Interviewer: The starting design is a nanobody against a tetratricopeptide repeat protein from Actinomycetes.

Target: MGILEEYERGKLFFEYGDYITAAKILEPVVAESPDDVAPRLMLARAYYHSAQLRKSERELRLILDHDPAEHYAHLMLGRCLQRQSRHDEAQPHLRIAQAMGI

Starting nanobody: EVQLLESGGGEVQPGGSLRLSCAASGFRISNYDMSWYRQAPGKQREWVSTIYSFGGTRYAESVKGRFTISRDNAKNTLYLQMSSLRAEDTAVYYCATDDDPAFVLSGPGTKYWGQGTLVTVKP

Predicted starting complex, target first:
């Protein structure tokens, strides 16, 4: 199965709410296309909703390394840090997202 | 704030061509999977085409070979080139993200939509 078909399959499991399976499918997709934000953001979301917060944080920081202005990644990273009780670290990211209207 | 604004619709003869545009603001389209949908009178909204952030396109069987999805990342604009138009292509066309960027923390099922542009193919 090609990379696009695997990405579509991962999104389907995410839409079904099976976040653990979605993450497992999306991991090799992201590895094959590491500079693309959409699959990495979907993987970060799958980790976030399956309480794999450190893995979600790592993927979000990689998005921001590539595109520092991706304000939805800032929002999610801020929320991810809040869920880890890292409130001081979360605030700069949440402020960036708020300044962009989100 | 996220906005999607479709344009380029109009009346066209059968066999004719149109190019639809979707100007996006509030997010970078290169970072998201982008789609076109359409809704004919009295019918459910149906998927037409998707362009993925990492490359690759998908088309509904009914438009394959006739429609081409593309994007211009510098203009933050999504396109749908339609050719060999038929009466059944008459519909309001919408561009969409697969998920609403403003609800990135939400679970599945949320799409962000433009307001649509009408395409009428004359009988």
């Amino acid at each position: 199965m090609g990379i696009l078909e695997e990405y579509e399959r991962g999104k389907l499991f995410f839409e079904y709410g099976d976040y653990i399976t979605a993450a497992k499918i999306l991991e090799p997709v992201v590895a094959e296309s590491p500079d693309d934000v959409a699959p990495r953001l979907m993987l970060a979301r799958a980790y976030y909703h399956s309480a794999q917060l450190r893995k979600s944080e790592r993927e979000l920081r990689l998005i921001l390394d590539h595109d520092p202005a991706e304000h939805y990644a800032h929002l999610m990273l801020g929320r991810c840090l809040q869920r880890q009780s890292r409130h001081d670290e979360a605030q700069p990211h949440l402020r960036i997202a708020q300044a962009m209207g989100i | 704030e996220v906005q999607l604004l479709e344009s380029g619709g109009g009346e066209v003869q059968p066999g004719g061509s149109l190019r639809l545009s979707c100007a996006a603001s509030g997010f970078r389209i290169s970072n998201y999977d982008m789609s076109w949908y359409r809704q004919a009178p009295g019918k459910q909204r149906e998927w037409v085409s998707t362009i993925y952030s990492f490359g690759g396109t998908r088309y509904a069987e009914s438009v394959k070979g006739r429609f081409t999805i593309s994007r211009d990342n510098a203009k933050n604009t999504l396109y749908l080139q339609m050719s060999s138009l038929r009466a059944e292509d008459t519909a309001v066309y919408y561009c969409a993200t697969d998920d609403d960027p403003a609800f990135v923390l939400s679970g599945p099922g949320t799409k962000y939509w433009g307001q649509g542009t009408l395409v009428t193919v004359k009988p």

How does it sit?

Designer: It lays all three binding loops across the target's helices. In sequential numbering, CDR1 meets target D67 and E70, CDR2 covers target L4, Y7 and E8, and CDR3 reaches target R45 and a hydrophobic patch formed by L41, Y72, L75 and M76. These structures, and every effect on binding, are computed rather than measured.

Interviewer: What does G to P at position 109, in CDR3, do?

Designer: It ranks better and becomes the current lead. Glycine has no stable contact, whereas proline rests against target F14 and E15. The ring probably helps by adding surface and stiffening the loop.

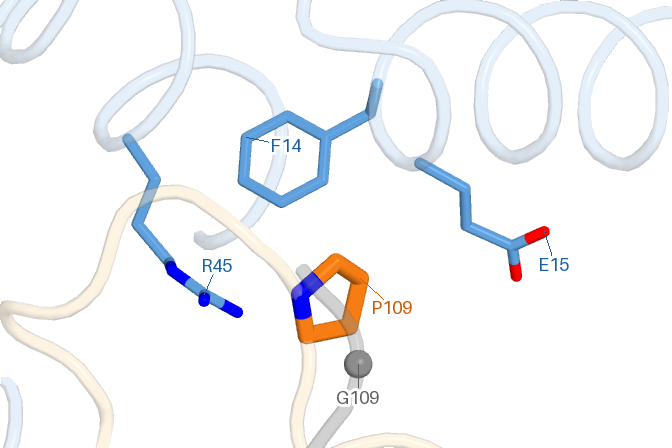
G to P at position 109 near target F14, E15 and R45, with the old residue gray, the new orange and the target's blue. Dashes in these pictures mark polar contacts in a single prediction; the text counts only contacts that most of the models share.

Interviewer: And D to N at position 33, in CDR1?

Designer: That ranks far worse. Asparagine keeps the packing and hydrogen bond with target Y7 but, being neutral, loses the salt bridge to target K11. The charge appears to matter.

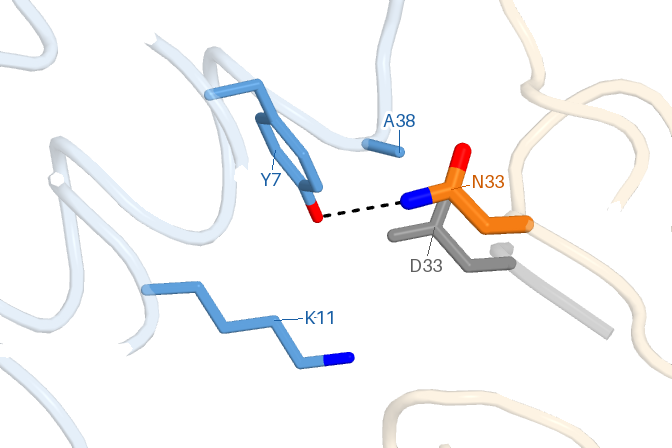
D to N at position 33, with target Y7, K11 and A38.

Interviewer: What about one change per loop: N to Q at position 31, Y to F at 52 and G to I at 107?

Designer: Predicted binding is sharply reduced. Glutamine preserves asparagine's contacts, but phenylalanine lacks the hydroxyl that bonds to target E8. Isoleucine meets target H49, while neighboring binder S106 loses its backbone bond to target R45. Either loss could contribute.

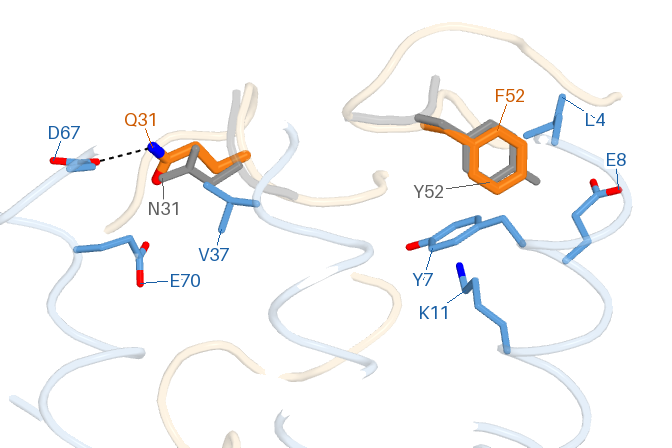
Y to F at position 52 and N to Q at 31, with target E8, V37 and D67.

Interviewer: Within CDR3, D to E at position 99, V to T at 104 and S to N at 106?

Designer: The variant ranks lower. Glutamate keeps the salt bridge to target R45, but threonine loses valine's hold on the hydrophobic patch, and asparagine loses serine's backbone bonds to target R45 and H49. A hydroxyl at 104 may suit that patch poorly.

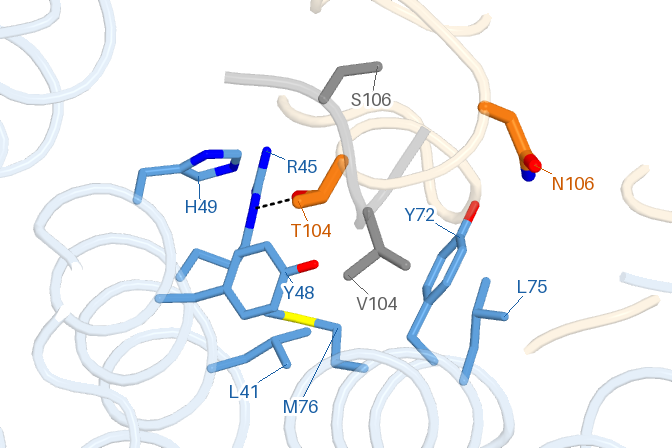
V to T at position 104 and S to N at 106, with target L41, R45, H49 and Y72.

Interviewer: R to Y at position 28 in CDR1, with V to W at 104 and P to R at 109?

Designer: It underperforms badly in silico. Tyrosine gives up the salt bridge to target D67, and arginine misses target F14. Tryptophan still covers the patch, but binder residues 104 to 106 lose their backbone bonds, suggesting that its bulk displaces the loop.

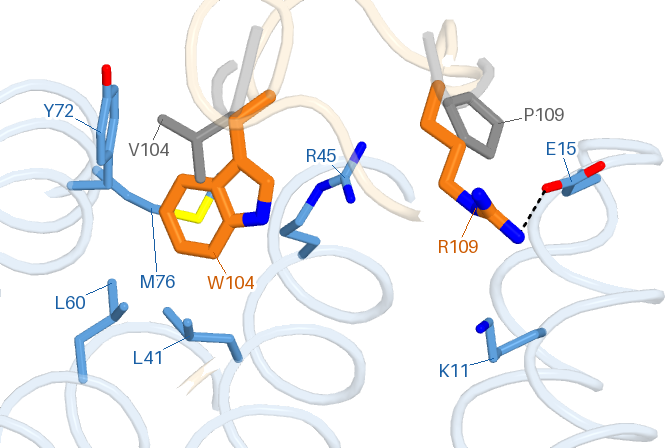
V to W at position 104 and P to R at 109, with target E15, L41, R45 and Y72.

Interviewer: In CDR3, D to Q at position 98, D to Y at 99 and L to Q at 105?

Designer: These are expected to reduce affinity. Salt bridges to target K11 and R45 give way to a hydrogen bond with target E15 and packing against Y72. Polar glutamine at 105 keeps the backbone bond but loses leucine's packing with target L75, M76 and R79.

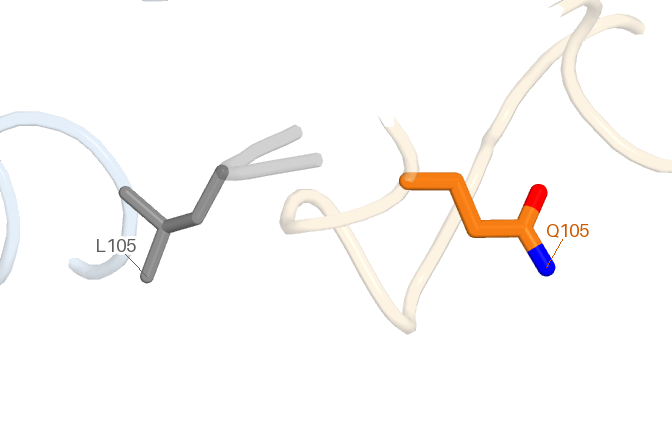
L to Q at position 105, with the old binder laid onto the new pose.

Interviewer: S to D at position 53 in CDR2, with P to F at 101 and V to D at 104 in CDR3?

Designer: This ranks far lower. The nanobody cannot be placed reliably, so there are no new contacts to interpret. Putting a charge into the hydrophobic patch is one plausible cost.

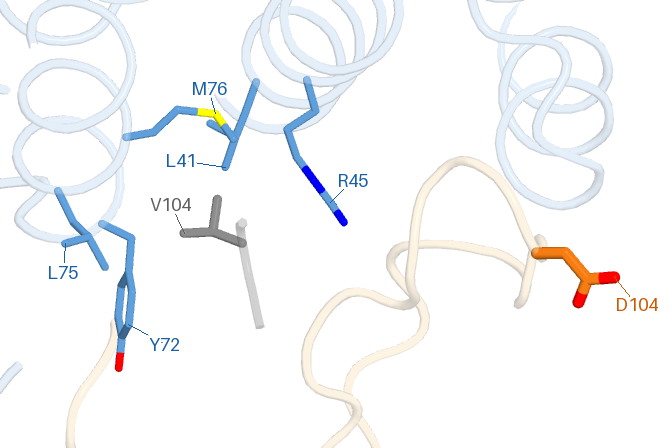
V to D at position 104, laid onto the earlier pose, with target L41, R45, Y72 and M76.

Interviewer: Y to F at position 32 in CDR1, with A to L at 102 and L to A at 105 in CDR3?

Designer: Predicted binding falls steeply. Phenylalanine cannot hydrogen-bond to target E70 and leaves it and L41 for Y72. Alanine seems too short to reach target L75, M76 and R79, and the new leucine only grazes the surface.

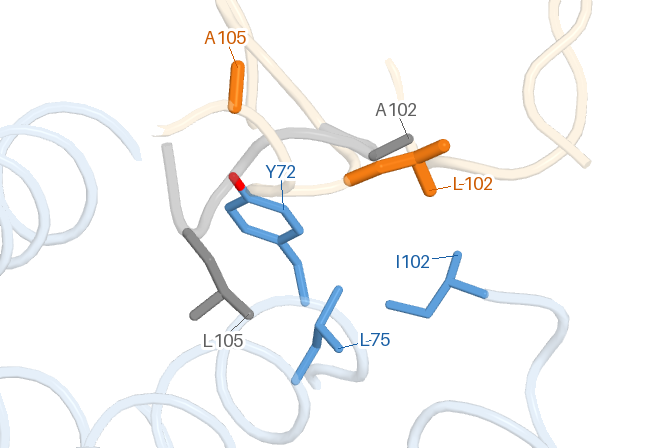
L to A at position 105 and A to L at 102, with target Y72, L75 and I102 and the old binder laid onto the new pose.

Interviewer: G to A at position 55 in CDR2, with V to I at 104 and T to K at 110 in CDR3?

Designer: This outperforms the current lead in silico, and all three changes carry forward. Isoleucine retains valine's contacts and may fill the patch more snugly, while positions 55 and 110 make no lasting contact. Binder R58 gains packing with target E8, and binder D98 loses its bridge to target K11. The contacts don't clearly explain the gain.

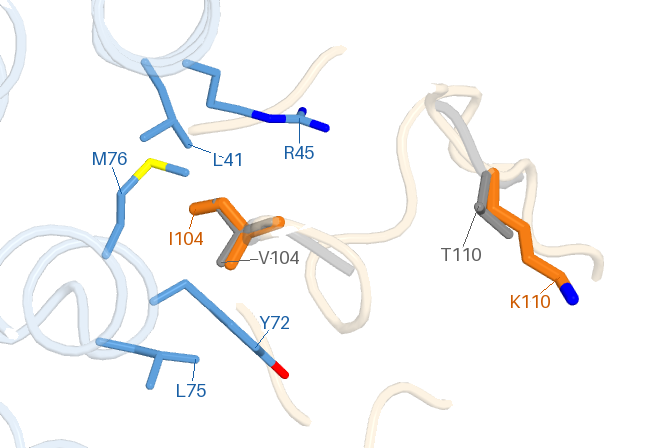
V to I at position 104 and T to K at 110, with target L41, R45, Y72 and M76.

Interviewer: F to Y at position 27 and R to L at 28 in CDR1, plus P to L at 101?

Designer: That ranks much worse. Position 28 loses its bridge to target D67, while 27 still brushes target Y72 and 101 still lies against it. Indirect effects may matter, since binder N31 loses its bond to target E70 and binder I104 leaves target M76.

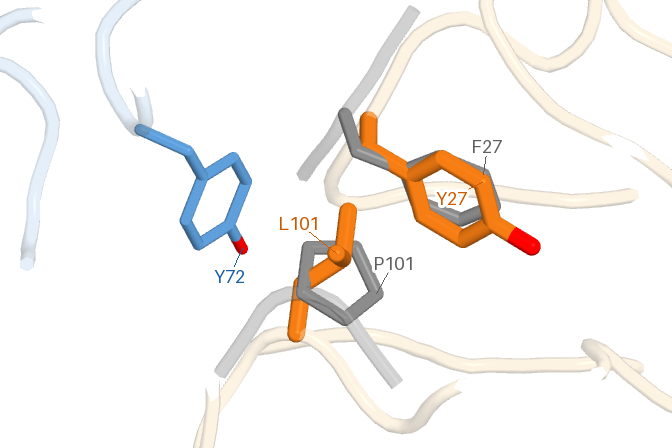
P to L at position 101 and F to Y at 27, with target Y72.

Interviewer: Y to T at position 32, I to R at 104 and G to M at 107?

Designer: Affinity is expected to drop greatly. Positions 32 and 104 both lose their stable contacts, and methionine only skims target H49. Threonine is probably too short, and arginine ill suited to a hydrophobic patch beside the target's positive R45.

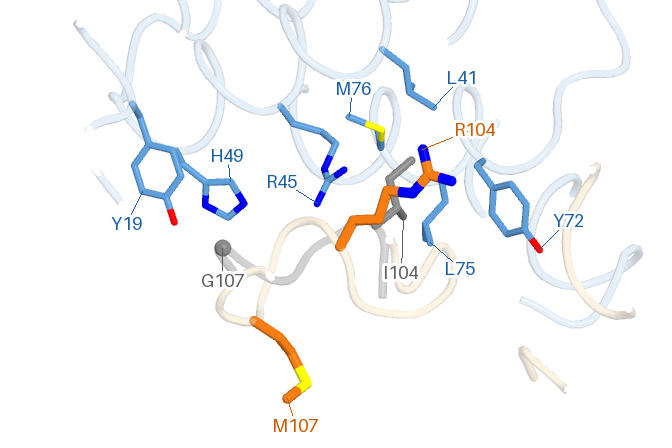
I to R at position 104 and G to M at 107, with target L41, R45, H49 and Y72.

Interviewer: Y to H at position 32, D to L at 33 and S to Q at 106?

Designer: It ranks worse. Histidine loses tyrosine's contacts with target L41 and E70. Leucine stays against target Y7 but can neither hydrogen-bond to it nor pair with target K11. Glutamine still bonds through its backbone, so CDR1 looks the likelier cause.

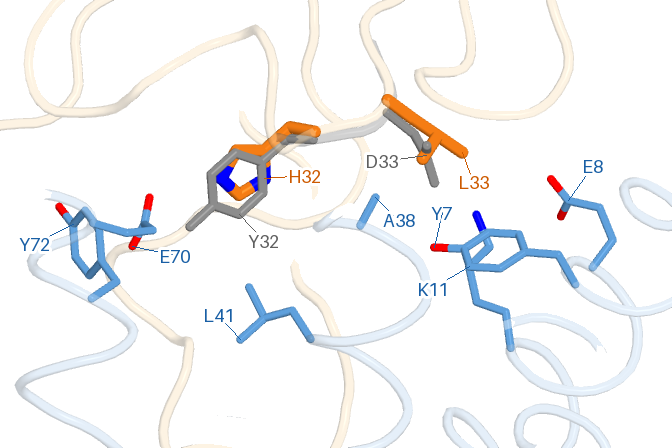
D to L at position 33 and Y to H at 32, with target Y7, K11, L41 and E70.

Interviewer: G to E at position 26 and N to Y at 31 in CDR1, plus P to K at 101?

Designer: The variant ranks far below the current lead. Position 26 loses a backbone bond to target Y72, and lysine leaves that ring for the target's C-terminus. Tyrosine bonds to target D67 but not A38 or E70, so compact asparagine may fit better there.

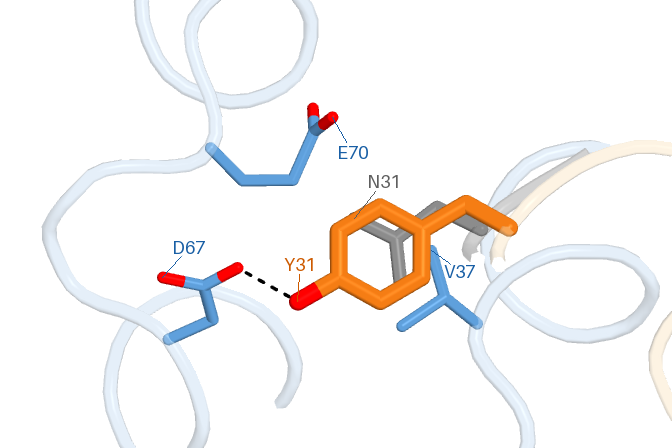
N to Y at position 31, with target V37, D67 and E70.

Interviewer: What about R to N at position 28 alone?

Designer: Predicted binding is essentially unchanged, and the current lead stays. Asparagine only brushes target D67, which suggests that arginine's salt bridge there is dispensable.

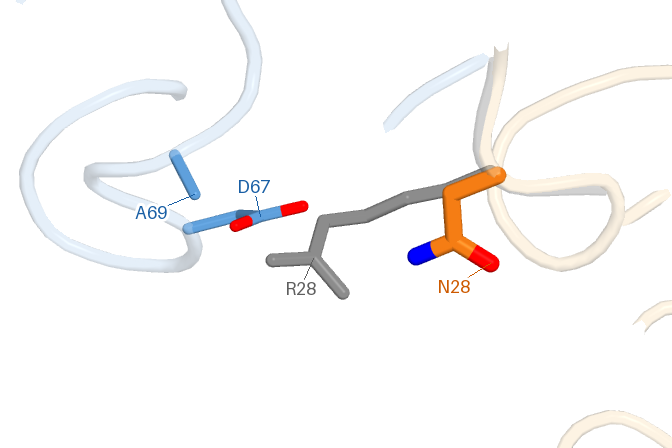
R to N at position 28, with target D67 and A69.

Interviewer: F to L at position 54 in CDR2, with A to P at 102 and L to V at 105?

Designer: It ranks far worse. The pose shifts, leucine loses phenylalanine's contact with target L4, and valine trades target L75, M76 and R79 for Y48. Proline hardly engages. Shrinking two hydrophobic anchors may loosen the fit.

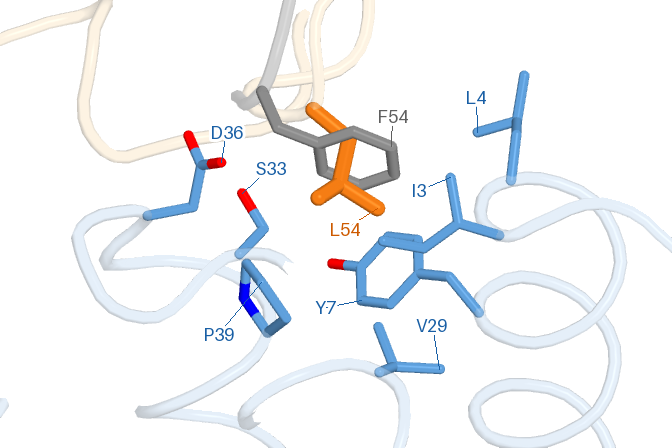
F to L at position 54, with target L4, Y7, D36 and P39.

Interviewer: And P to D at position 109?

Designer: Predicted binding is reduced. Aspartate keeps contact with target F14 and gains a salt bridge to R45, but loses the packing with target E15. The bridge apparently cannot replace proline's shape and rigidity.

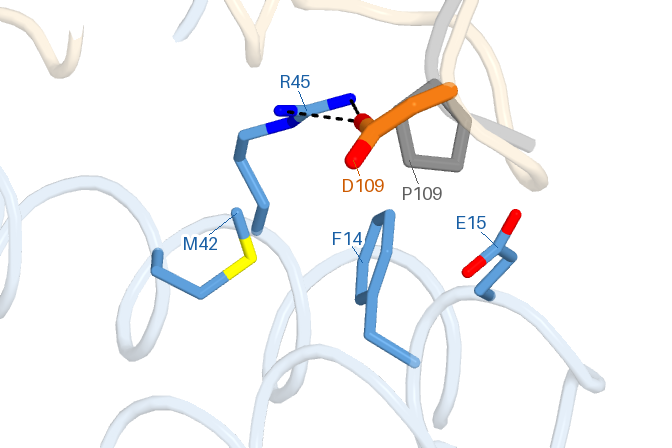
P to D at position 109, with target F14, E15, M42 and R45.

Interviewer: Y to F at positions 32 and 52, with P to F at 101?

Designer: That underperforms by a wide margin in silico. Removing the hydroxyls costs hydrogen bonds to target E70 and E8, and position 101 moves from target Y72 to L41 and R45. Both glutamates seem to prefer a donor, though neither effect is isolated.

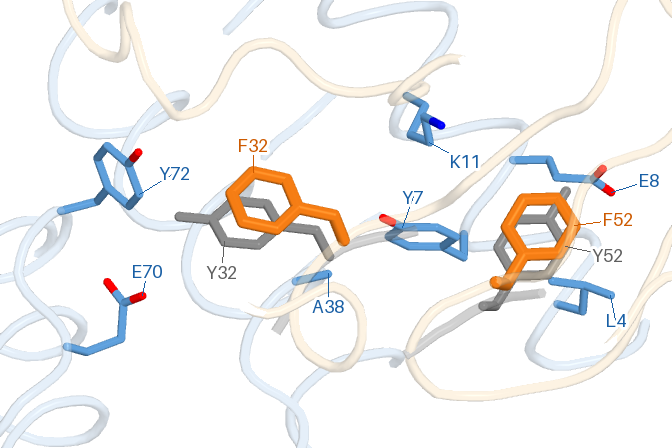
Y to F at positions 52 and 32, with target Y7, E8, E70 and Y72.

Interviewer: N to P at position 31, with Y to F at 52 and R to K at 58 in CDR2?

Designer: This ranks much lower. Proline, which cannot donate hydrogen bonds, keeps only the packing with target V37. Phenylalanine loses the bond to target E8, and lysine bridges to E8 but no longer to target E5. The thinner polar network probably accounts for the drop.

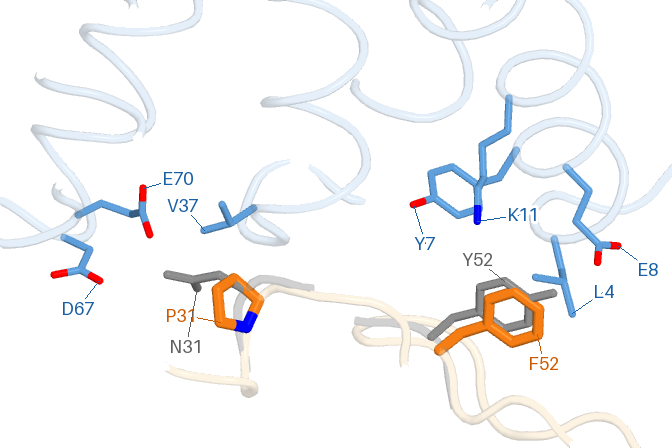
Y to F at position 52 and N to P at 31, with target E8, V37, D67 and E70.

Interviewer: R to N at position 28, T to P at 57 in CDR2 and P to D at 108 in CDR3?

Designer: The variant ranks higher and becomes the current lead. Asparagine replaces the salt bridge to target D67 with a hydrogen bond, while 57 and 108 make no stable contact. Binder S53 gains a bond to target D36 and binder A55 meets target L4, although bonds to target A38 and E5 disappear. Since the change at 28 is neutral alone, the other two may help by adjusting the loops.

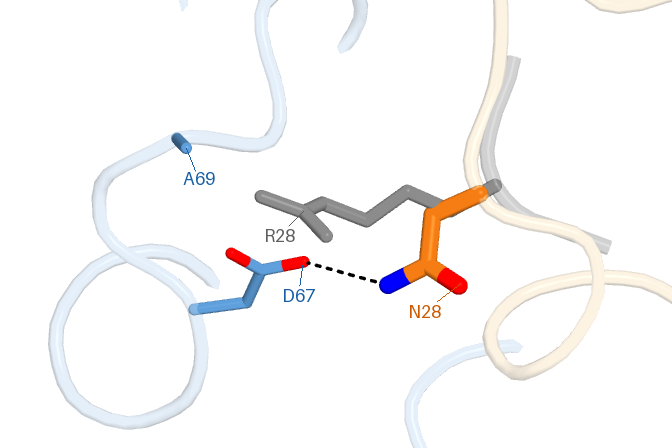
R to N at position 28, beside target D67 and A69.

Interviewer: Which design is best overall?

Designer: That one, which ranks far above the start and has a confidently predicted interface. It carries N28, A55, P57, I104, D108, P109 and K110.

Final nanobody: EVQLLESGGGEVQPGGSLRLSCAASGFNISNYDMSWYRQAPGKQREWVSTIYSFAGPRYAESVKGRFTISRDNAKNTLYLQMSSLRAEDTAVYYCATDDDPAFILSGDPKKYWGQGTLVTVKP

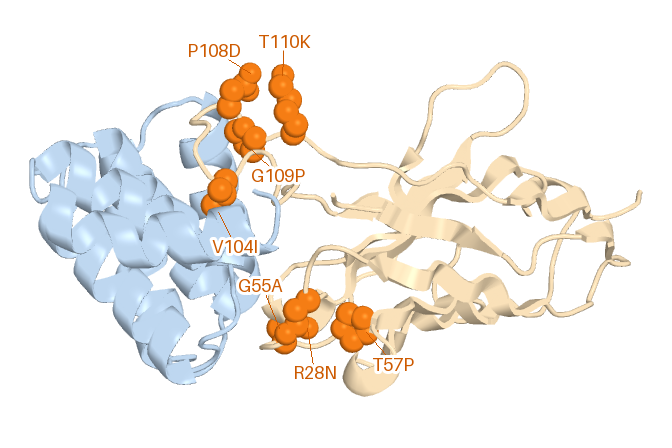
The final complex, with the target pale blue, the binder pale orange and side chains that differ from the start as orange spheres.

Interviewer: What does this target want from a binder?

Designer: The predictions favor medium-sized aliphatic side chains at binder positions 104 and 105 for the hydrophobic patch, with the nearby backbone bonding to target R45 and H49. They also favor proline at 109 against target F14 and E15, and phenylalanine at 54 over target L4 and Y7.

The preferred polar partners are aspartate at 33 for target K11, asparagine at 31 for target D67 and E70, and tyrosines at 32 and 52 for target E70 and E8. Position 28 can do without its charge.

The predictions argue against polar, charged or very bulky residues at 104, shrinking 105 and removing those tyrosine hydroxyls. The evidence is most direct at 28, 33 and 109, where changes appear alone; the rest is inferred from combinations.